Notebook: redesigning a minibinder against a FAS1-like dehydratase domain

The target was a FAS1-like dehydratase domain-containing protein from the Terrabacteria group, and the binder was a minibinder of 94 residues. The structures and the binding effects in these notes all came from computation; nothing was measured.

Target sequence: MAIDKSLIGRKTEVYTIEVEKGHIRRFAEAVGDDCPLYVDEAYAVSTPYRGIIAPPTFATTLTMNAPSPLKDVPGFEMRRVLHGEQEYIFHRPMRPGDKYWVQSEITDVFDRQGSSGRMTFIIIETVARDIDNQPVVTGRSTIVYRQDI

Starting binder sequence: PYRYKFFIVIVPLNGLNLIFFFPVEDSDLSKEEQKKKALEAVDKQIKDLSEEEREEVKRQLSDQLDILLDNFGAKFSNKVYKMPSNGGDAVFPN

In the starting model, the binder's first strand lay along a target strand, with Tyr2, Tyr4 and Phe6 making backbone hydrogen bonds to the target's Phe90, Tyr88 and Gln86. Arg3 formed a salt bridge with the target's Glu87. On the second strand, Phe21 sat among the target's Phe27, Val31, Thr57 and Thr60. On the second helix, Ile67 touched the target's Leu82, and Phe72 lay against Glu85, Phe121, Thr142 and Val144. This design was the first parent; each round made its swaps on the current parent.

Round 1. Applied to the parent, Phe6Gly + Phe21Leu + Ile67Ala + Ser85Asn was predicted to disfavor binding. Gly6 kept the backbone bond to the target's Gln86 but lost the ring's contacts with Pro56, Thr57 and Tyr88. Leu21 reached only Thr57, and Ala67 hardly met Leu82. Position 85 faced no target residue before or after. Lost nonpolar bulk probably hurt, though the swaps can't be separated. The parent stayed.

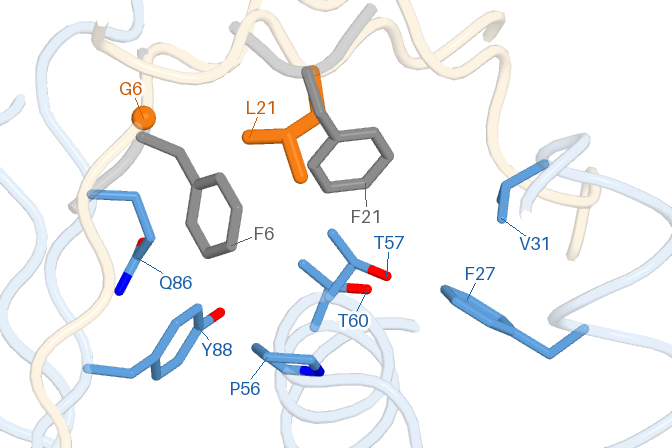
Close-up of Phe6Gly and Phe21Leu, old side chains gray and new ones orange, with the target's Phe27, Val31, Pro56, Thr57, Thr60, Gln86 and Tyr88 in blue. Only one of the repeated predictions is pictured each time, with dashes for its possible hydrogen bonds; the description keeps to bonds found in a majority of the models.

Round 2. Lys5Ala + Ile8Val + Ile67Met + Phe72Trp in the binder: likely a poorer binder than the parent. Trp72 kept all of Phe72's target neighbors and added Gly84, while Met67 added Val144 to Leu82. Val8 lost His83, and Ala5 still lay by Glu85 and Glu87 but without lysine's positive charge. That lost charge may have mattered beside two acids. The parent stayed.

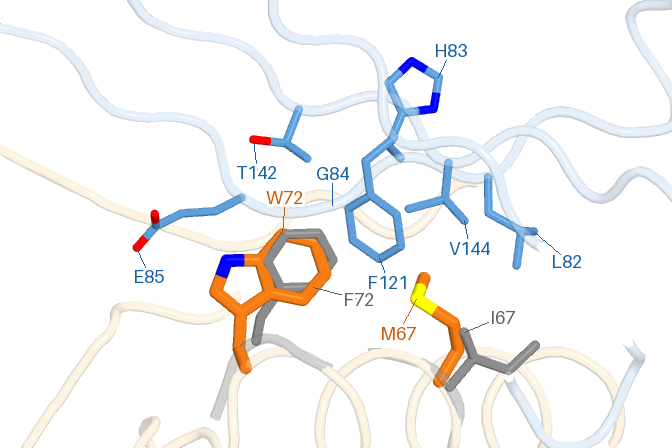
Close-up of Ile67Met and Phe72Trp, with the target's Leu82, His83, Gly84, Glu85, Phe121, Thr142 and Val144.

Round 3. Note: Lys5Tyr + Phe6His + Phe21Thr + Phe72Ile was expected to weaken the complex with the target, by a large margin. Thr21 lost every lasting contact in the pocket Phe21 had filled. Ile72 held only Glu85, giving up Phe121, Thr142 and Val144. His6 kept its backbone bond and touched Gln86, but left Pro56, Thr57 and Tyr88. Tyr5 still lay on Glu85 and Glu87. The shared loss of nonpolar surface was the likely cause. The parent stayed.

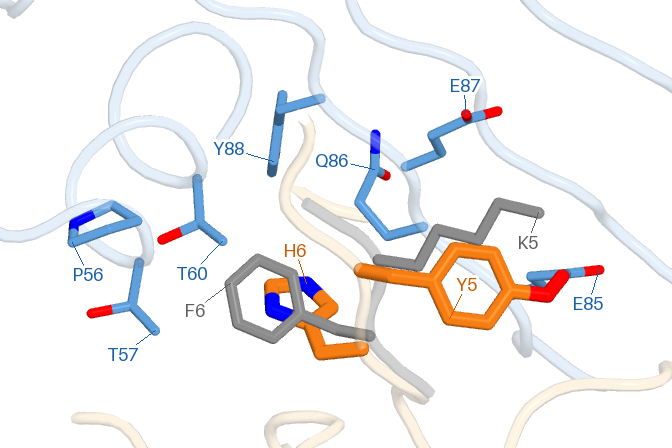
Close-up of Lys5Tyr and Phe6His, with the target's Pro56, Thr57, Thr60, Glu85, Gln86, Glu87 and Tyr88.

Round 4. The predicted effect of Ile8Thr + Lys75Arg on binding, judged against the parent, was neutral. Thr8 stayed against the target's His83, swapped its packing on Gln86 for a hydrogen bond, and gained a backbone bond with Gly84. Lys75 had sat near the target's Arg112, an unfavorable pairing of positive charges; Arg75 made no lasting contact. At position 8, new polar bonds may have offset the lost nonpolar contact. The parent stayed.

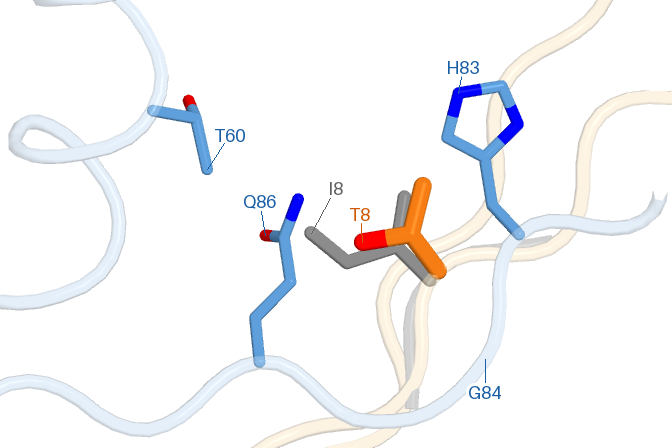
Close-up of Ile8Thr, with the target's Thr60, His83, Gly84 and Gln86.

Round 5. Applied to the parent, Asn71Ile + Phe76Ile was predicted to be binding-neutral. Asn71, on the second helix, had touched the target's Phe121; Ile71 touched Met119 and Val144 as well. Phe76, in the loop after that helix, had only grazed Glu85, and Ile76 lost even that. The contacts don't explain why the wider nonpolar patch brought no predicted gain. The parent stayed.

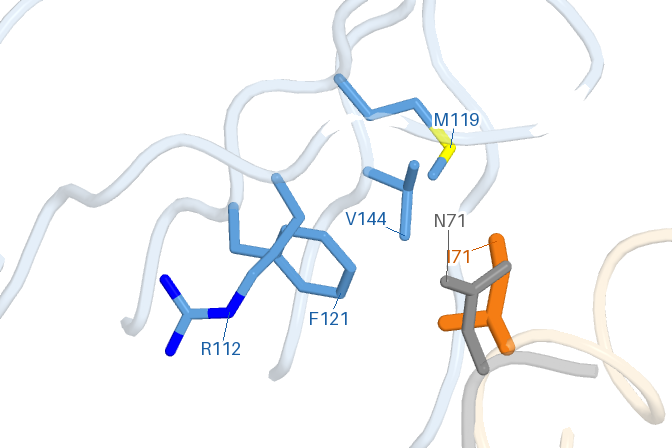
Close-up of Asn71Ile, with the target's Arg112, Met119, Phe121 and Val144.

Round 6. Phe76Leu + Asn86Lys in the binder: likely on par with the parent. Leu76 gave up Phe76's faint touch on the target's Glu85. Position 86, in a loop, had no target partner as asparagine or as lysine. With so little at stake at either site, a neutral prediction was unsurprising. The parent stayed.

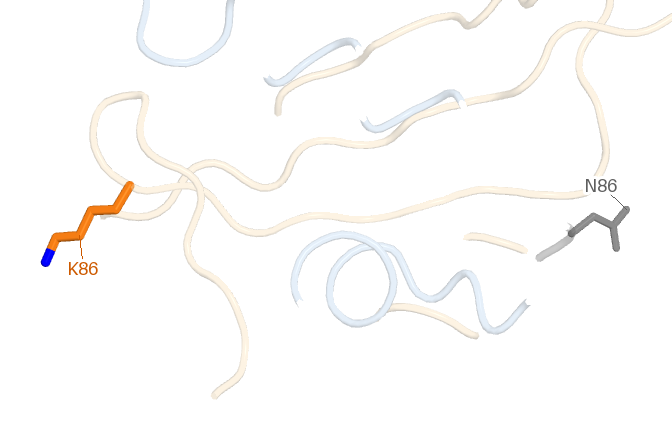
Close-up of Asn86Lys, with the old binder laid onto the new pose and no target residue close enough to be drawn.

Round 7. Note: Arg3Trp + Phe7Trp + Ile8Ser + Gly88Ser was expected to weaken the complex with the target. Trp3 kept the target's Ile89 but lost Glu87 and the salt bridge to it. Trp7 still lay on Glu85. Ser8 made a hydrogen bond to Gln86 but left His83, and position 88 touched nothing in either form. The missing salt bridge is a plausible reason, though not an isolated one. The parent stayed.

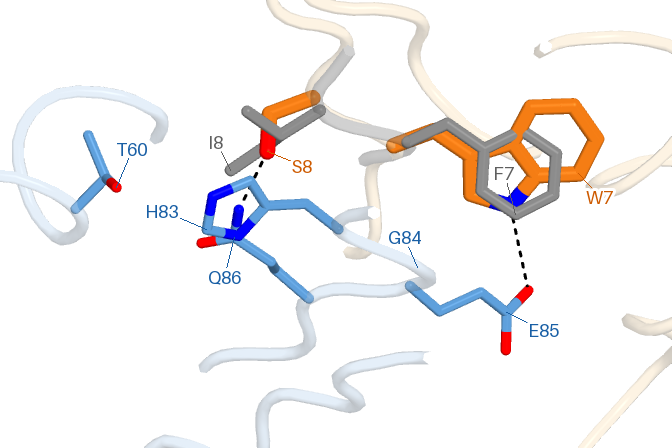
Close-up of Phe7Trp and Ile8Ser, with the target's Thr60, His83, Gly84, Glu85 and Gln86.

Round 8. The predicted effect of Ile67Arg + Phe76Met on binding, judged against the parent, was a reduction. Arg67 left the target's Leu82, formed a hydrogen bond to Ser116, and came near Arg146. Met76 lost the slight touch on Glu85. Two positive charges close together probably cost more than the new hydrogen bond returned. The parent stayed.

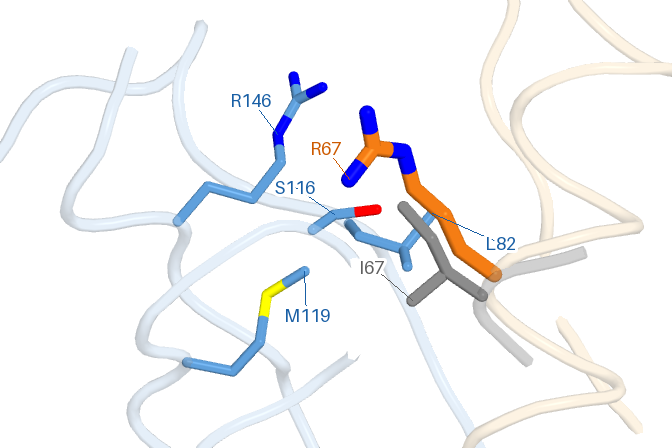
Close-up of Ile67Arg, with the target's Leu82, Ser116, Met119 and Arg146.

Round 9. Applied to the parent, Tyr4Trp + Phe21Gln + Phe72Tyr + Ala90Lys was predicted to disfavor binding strongly. Trp4 kept its backbone bond to the target's Tyr88 and its contact with Pro56, but lost Phe90. Gln21 only grazed Thr57 and Thr60, and Tyr72 held Glu85 alone. Lys90 newly met Met64. A polar side chain in Phe21's greasy pocket was a likely part of the loss. The parent stayed.

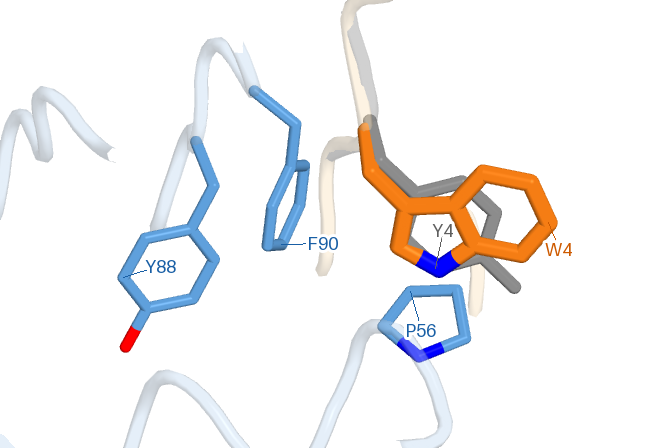
Close-up of Tyr4Trp, with the target's Pro56, Tyr88 and Phe90.

Round 10. Gly88Ser + Asp89Val in the binder: likely on par with the parent. Both positions lie in the loop near the end of the chain, and neither had met the target before. Ser88 still did not; Val89 brushed Met64, while its neighbor Val91 settled against that same residue. These contacts at the rim were probably too slight to count. The parent stayed.

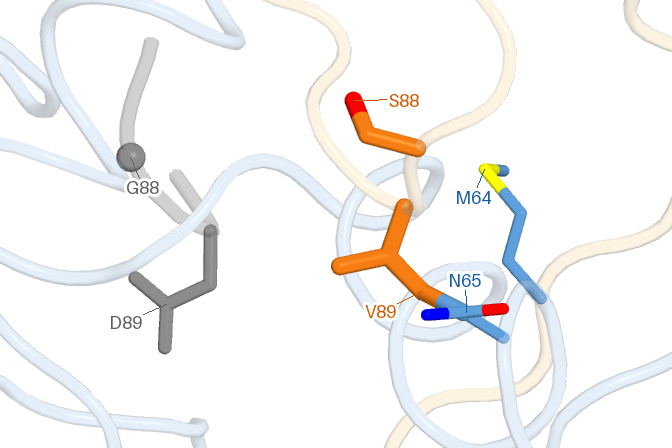
Close-up of Gly88Ser and Asp89Val, with the old binder laid onto the new pose and the target's Met64 and Asn65.

Round 11. Note: Pro1Phe + Gln64Tyr + Phe72Ser + Ser85Asp was expected to weaken the complex with the target. Phe1 lay on the target's Ile89 and His91, and Tyr64 kept Leu82 while adding a hydrogen bond to the backbone of His83. Ser72, however, only grazed Glu85 and lost Phe121, Thr142 and Val144. Position 85 remained without a partner. Serine is probably too small and polar for that patch. The parent stayed.

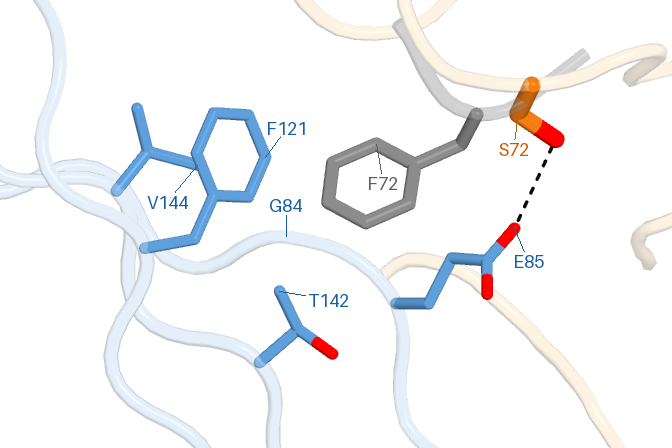
Close-up of Phe72Ser, with the target's Gly84, Glu85, Phe121, Thr142 and Val144.

Round 12. The predicted effect of Phe7Tyr + Phe21His + Val24Ile + Leu68Val on binding, judged against the parent, was a reduction. His21 held the target's Thr60 but lost Phe27, Val31 and Thr57. Val68 lost Leu68's contact with Gly84. Tyr7 stayed on Glu85, which Ile24 now grazed. The more polar ring at position 21 probably suited its nonpolar neighbors less well. The parent stayed.

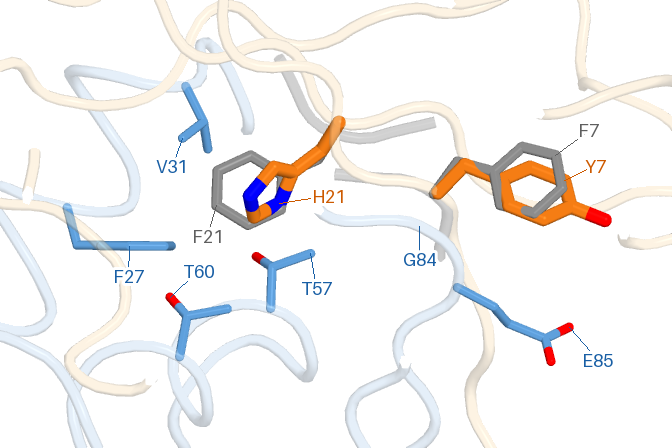
Close-up of Phe7Tyr and Phe21His, with the target's Phe27, Val31, Thr57, Thr60, Gly84 and Glu85.

Round 13. Applied to the parent, Phe6Leu + Tyr81Gln was predicted to favor binding. Leu6 kept the backbone bond to the target's Gln86 and lay on Gln86 and Tyr88, giving up Pro56 and Thr57. Tyr2 then reached Pro56 and Phe90, and Tyr4 reached Thr57. Gln81, on the third strand, gained Val31 where Tyr81 had touched nothing. The smaller Leu6 may have let the tyrosines settle closer, but the swaps weren't tested apart. Both were carried forward in the new parent.

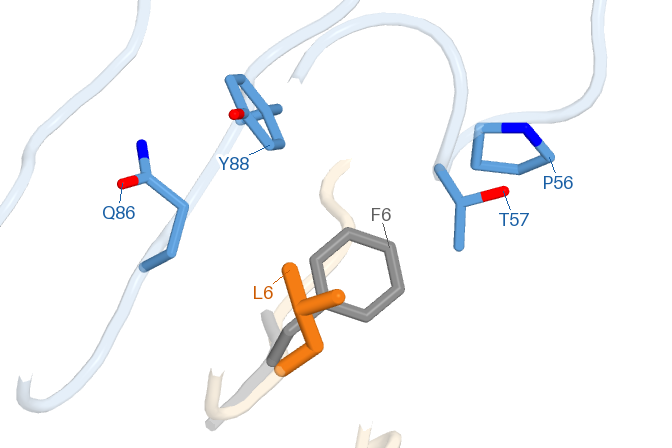
Close-up of Phe6Leu, with the target's Pro56, Thr57, Gln86 and Tyr88.

Round 14. Tyr2Thr + Lys5Phe + Ile8Tyr + Asn71Gly in the binder: likely a far poorer binder than the parent. Thr2 kept only the backbone bond to the target's Phe90, losing the ring's contacts with Pro56 and Phe90. Phe5 lost lysine's salt bridge with Glu85. Tyr8 added Thr60 to His83 and Gln86, while Gly71 dropped Phe121. The lost aromatic and charged contacts probably outweighed what Tyr8 gained. The parent from round 13 stayed.

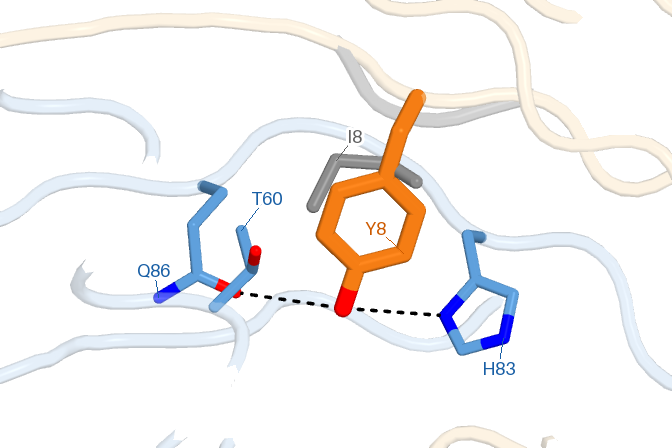
Close-up of Ile8Tyr, with the target's Thr60, His83 and Gln86.

Round 15. Note: Lys5Gln + Ile8Val + Phe72Leu + Gln81Leu was expected to weaken the complex with the target. Gln5 replaced the salt bridge to the target's Glu85 with a hydrogen bond. Val8 lost His83 but gained a backbone bond with Gly84. Leu72 lost all of Phe72's lasting contacts, and Leu81 lost Val31. Leucine was probably too short to replace the ring at position 72. The parent stayed.

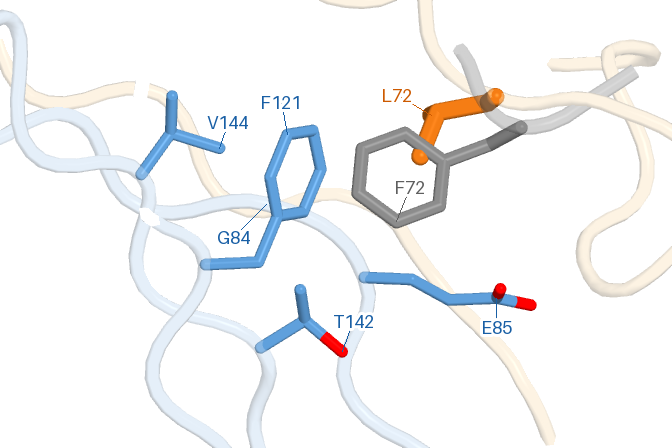
Close-up of Phe72Leu, with the target's Gly84, Glu85, Phe121, Thr142 and Val144.

Round 16. The predicted effect of Phe7Tyr + Leu18Tyr + Lys79Phe + Lys82Met on binding, judged against the parent, was an improvement. Tyr7 stayed on the target's Glu85 and added a hydrogen bond to it, though it left Gly84. Positions 18 and 79 had no target contact before or after, and Met82, like Lys82, only skimmed Ala30 and Val31. The polar hydroxyl beside an acid may have helped, but the round didn't isolate it. All four swaps entered the new parent.

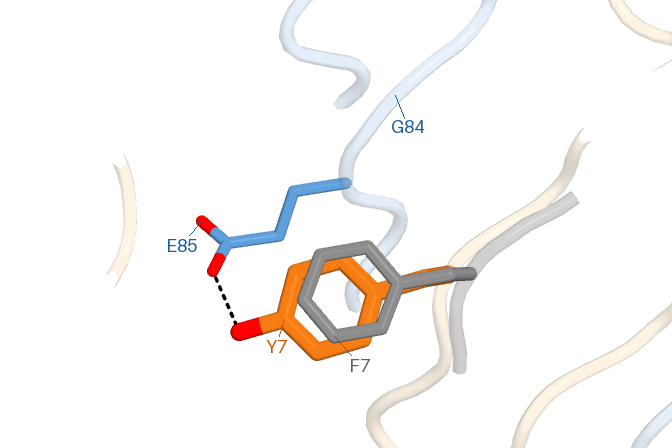
Close-up of Phe7Tyr, with the target's Gly84 and Glu85.

Round 17. Applied to the parent, Gln45Tyr + Asn94Asp was predicted to disfavor binding. Tyr45, on the first helix, brushed the target's Val31, where Gln45 had touched nothing. Asp94, at the chain's end, lost Asn94's faint touch on Met78. These small changes don't account for the result. The parent from round 16 stayed.

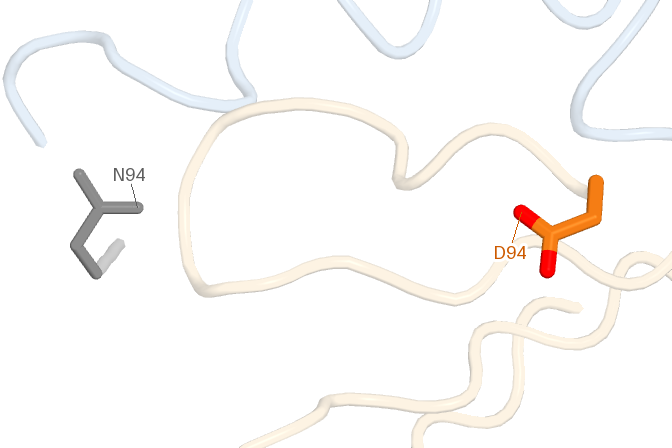
Close-up of Asn94Asp, with the old binder laid onto the new pose and no target residue close enough to be drawn.

The best design overall was therefore the one from round 16, carrying Phe6Leu, Tyr81Gln, Phe7Tyr, Leu18Tyr, Lys79Phe and Lys82Met. It was predicted to bind far better than the starting design.

Final binder sequence: PYRYKLYIVIVPLNGLNYIFFFPVEDSDLSKEEQKKKALEAVDKQIKDLSEEEREEVKRQLSDQLDILLDNFGAKFSNFVQMMPSNGGDAVFPN

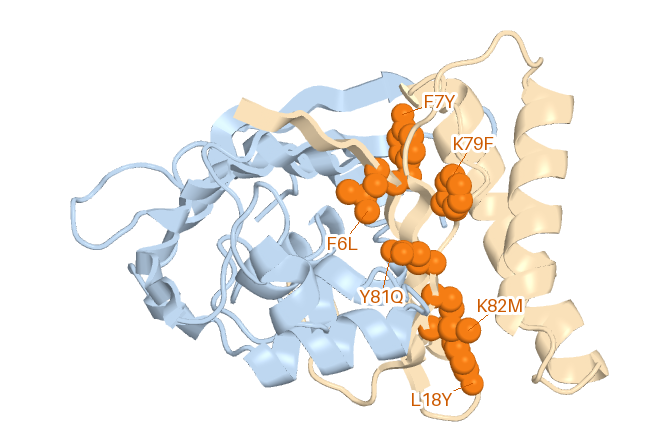
The whole final complex, target pale blue and binder pale orange, with the side chains that differ from the start as orange spheres.

What the predictions favor is a first strand paired with the target's strand at Gln86, Tyr88 and Phe90, with tyrosines at 2 and 4 lying on Pro56 and Phe90. Near the target's Glu85 and Glu87, they favor positive charge: Arg3 and Lys5 were kept, and every round that replaced either one fared worse, always alongside other swaps. Position 6 seems to want a medium nonpolar side chain; leucine came with a gain, glycine and histidine with losses. Tyrosine at 7 can bond to Glu85, but it appeared in both a losing and a winning round, so its value is uncertain. Position 8 tolerated threonine, while valine, serine and tyrosine came only in losing mixtures.

Phenylalanine looks best at 21, facing Phe27, Val31 and Thr60, and at 72, facing Glu85, Phe121, Thr142 and Val144. Every replacement tried at either site sat in a losing round, though never alone. Ile67 suits Leu82; avoid a positive charge there, close to Arg146. Avoid small or polar side chains in the nonpolar pockets too. Swaps in the loops at 76, 86, 88 and 89 offered little, and more contact did not always mean stronger predicted binding.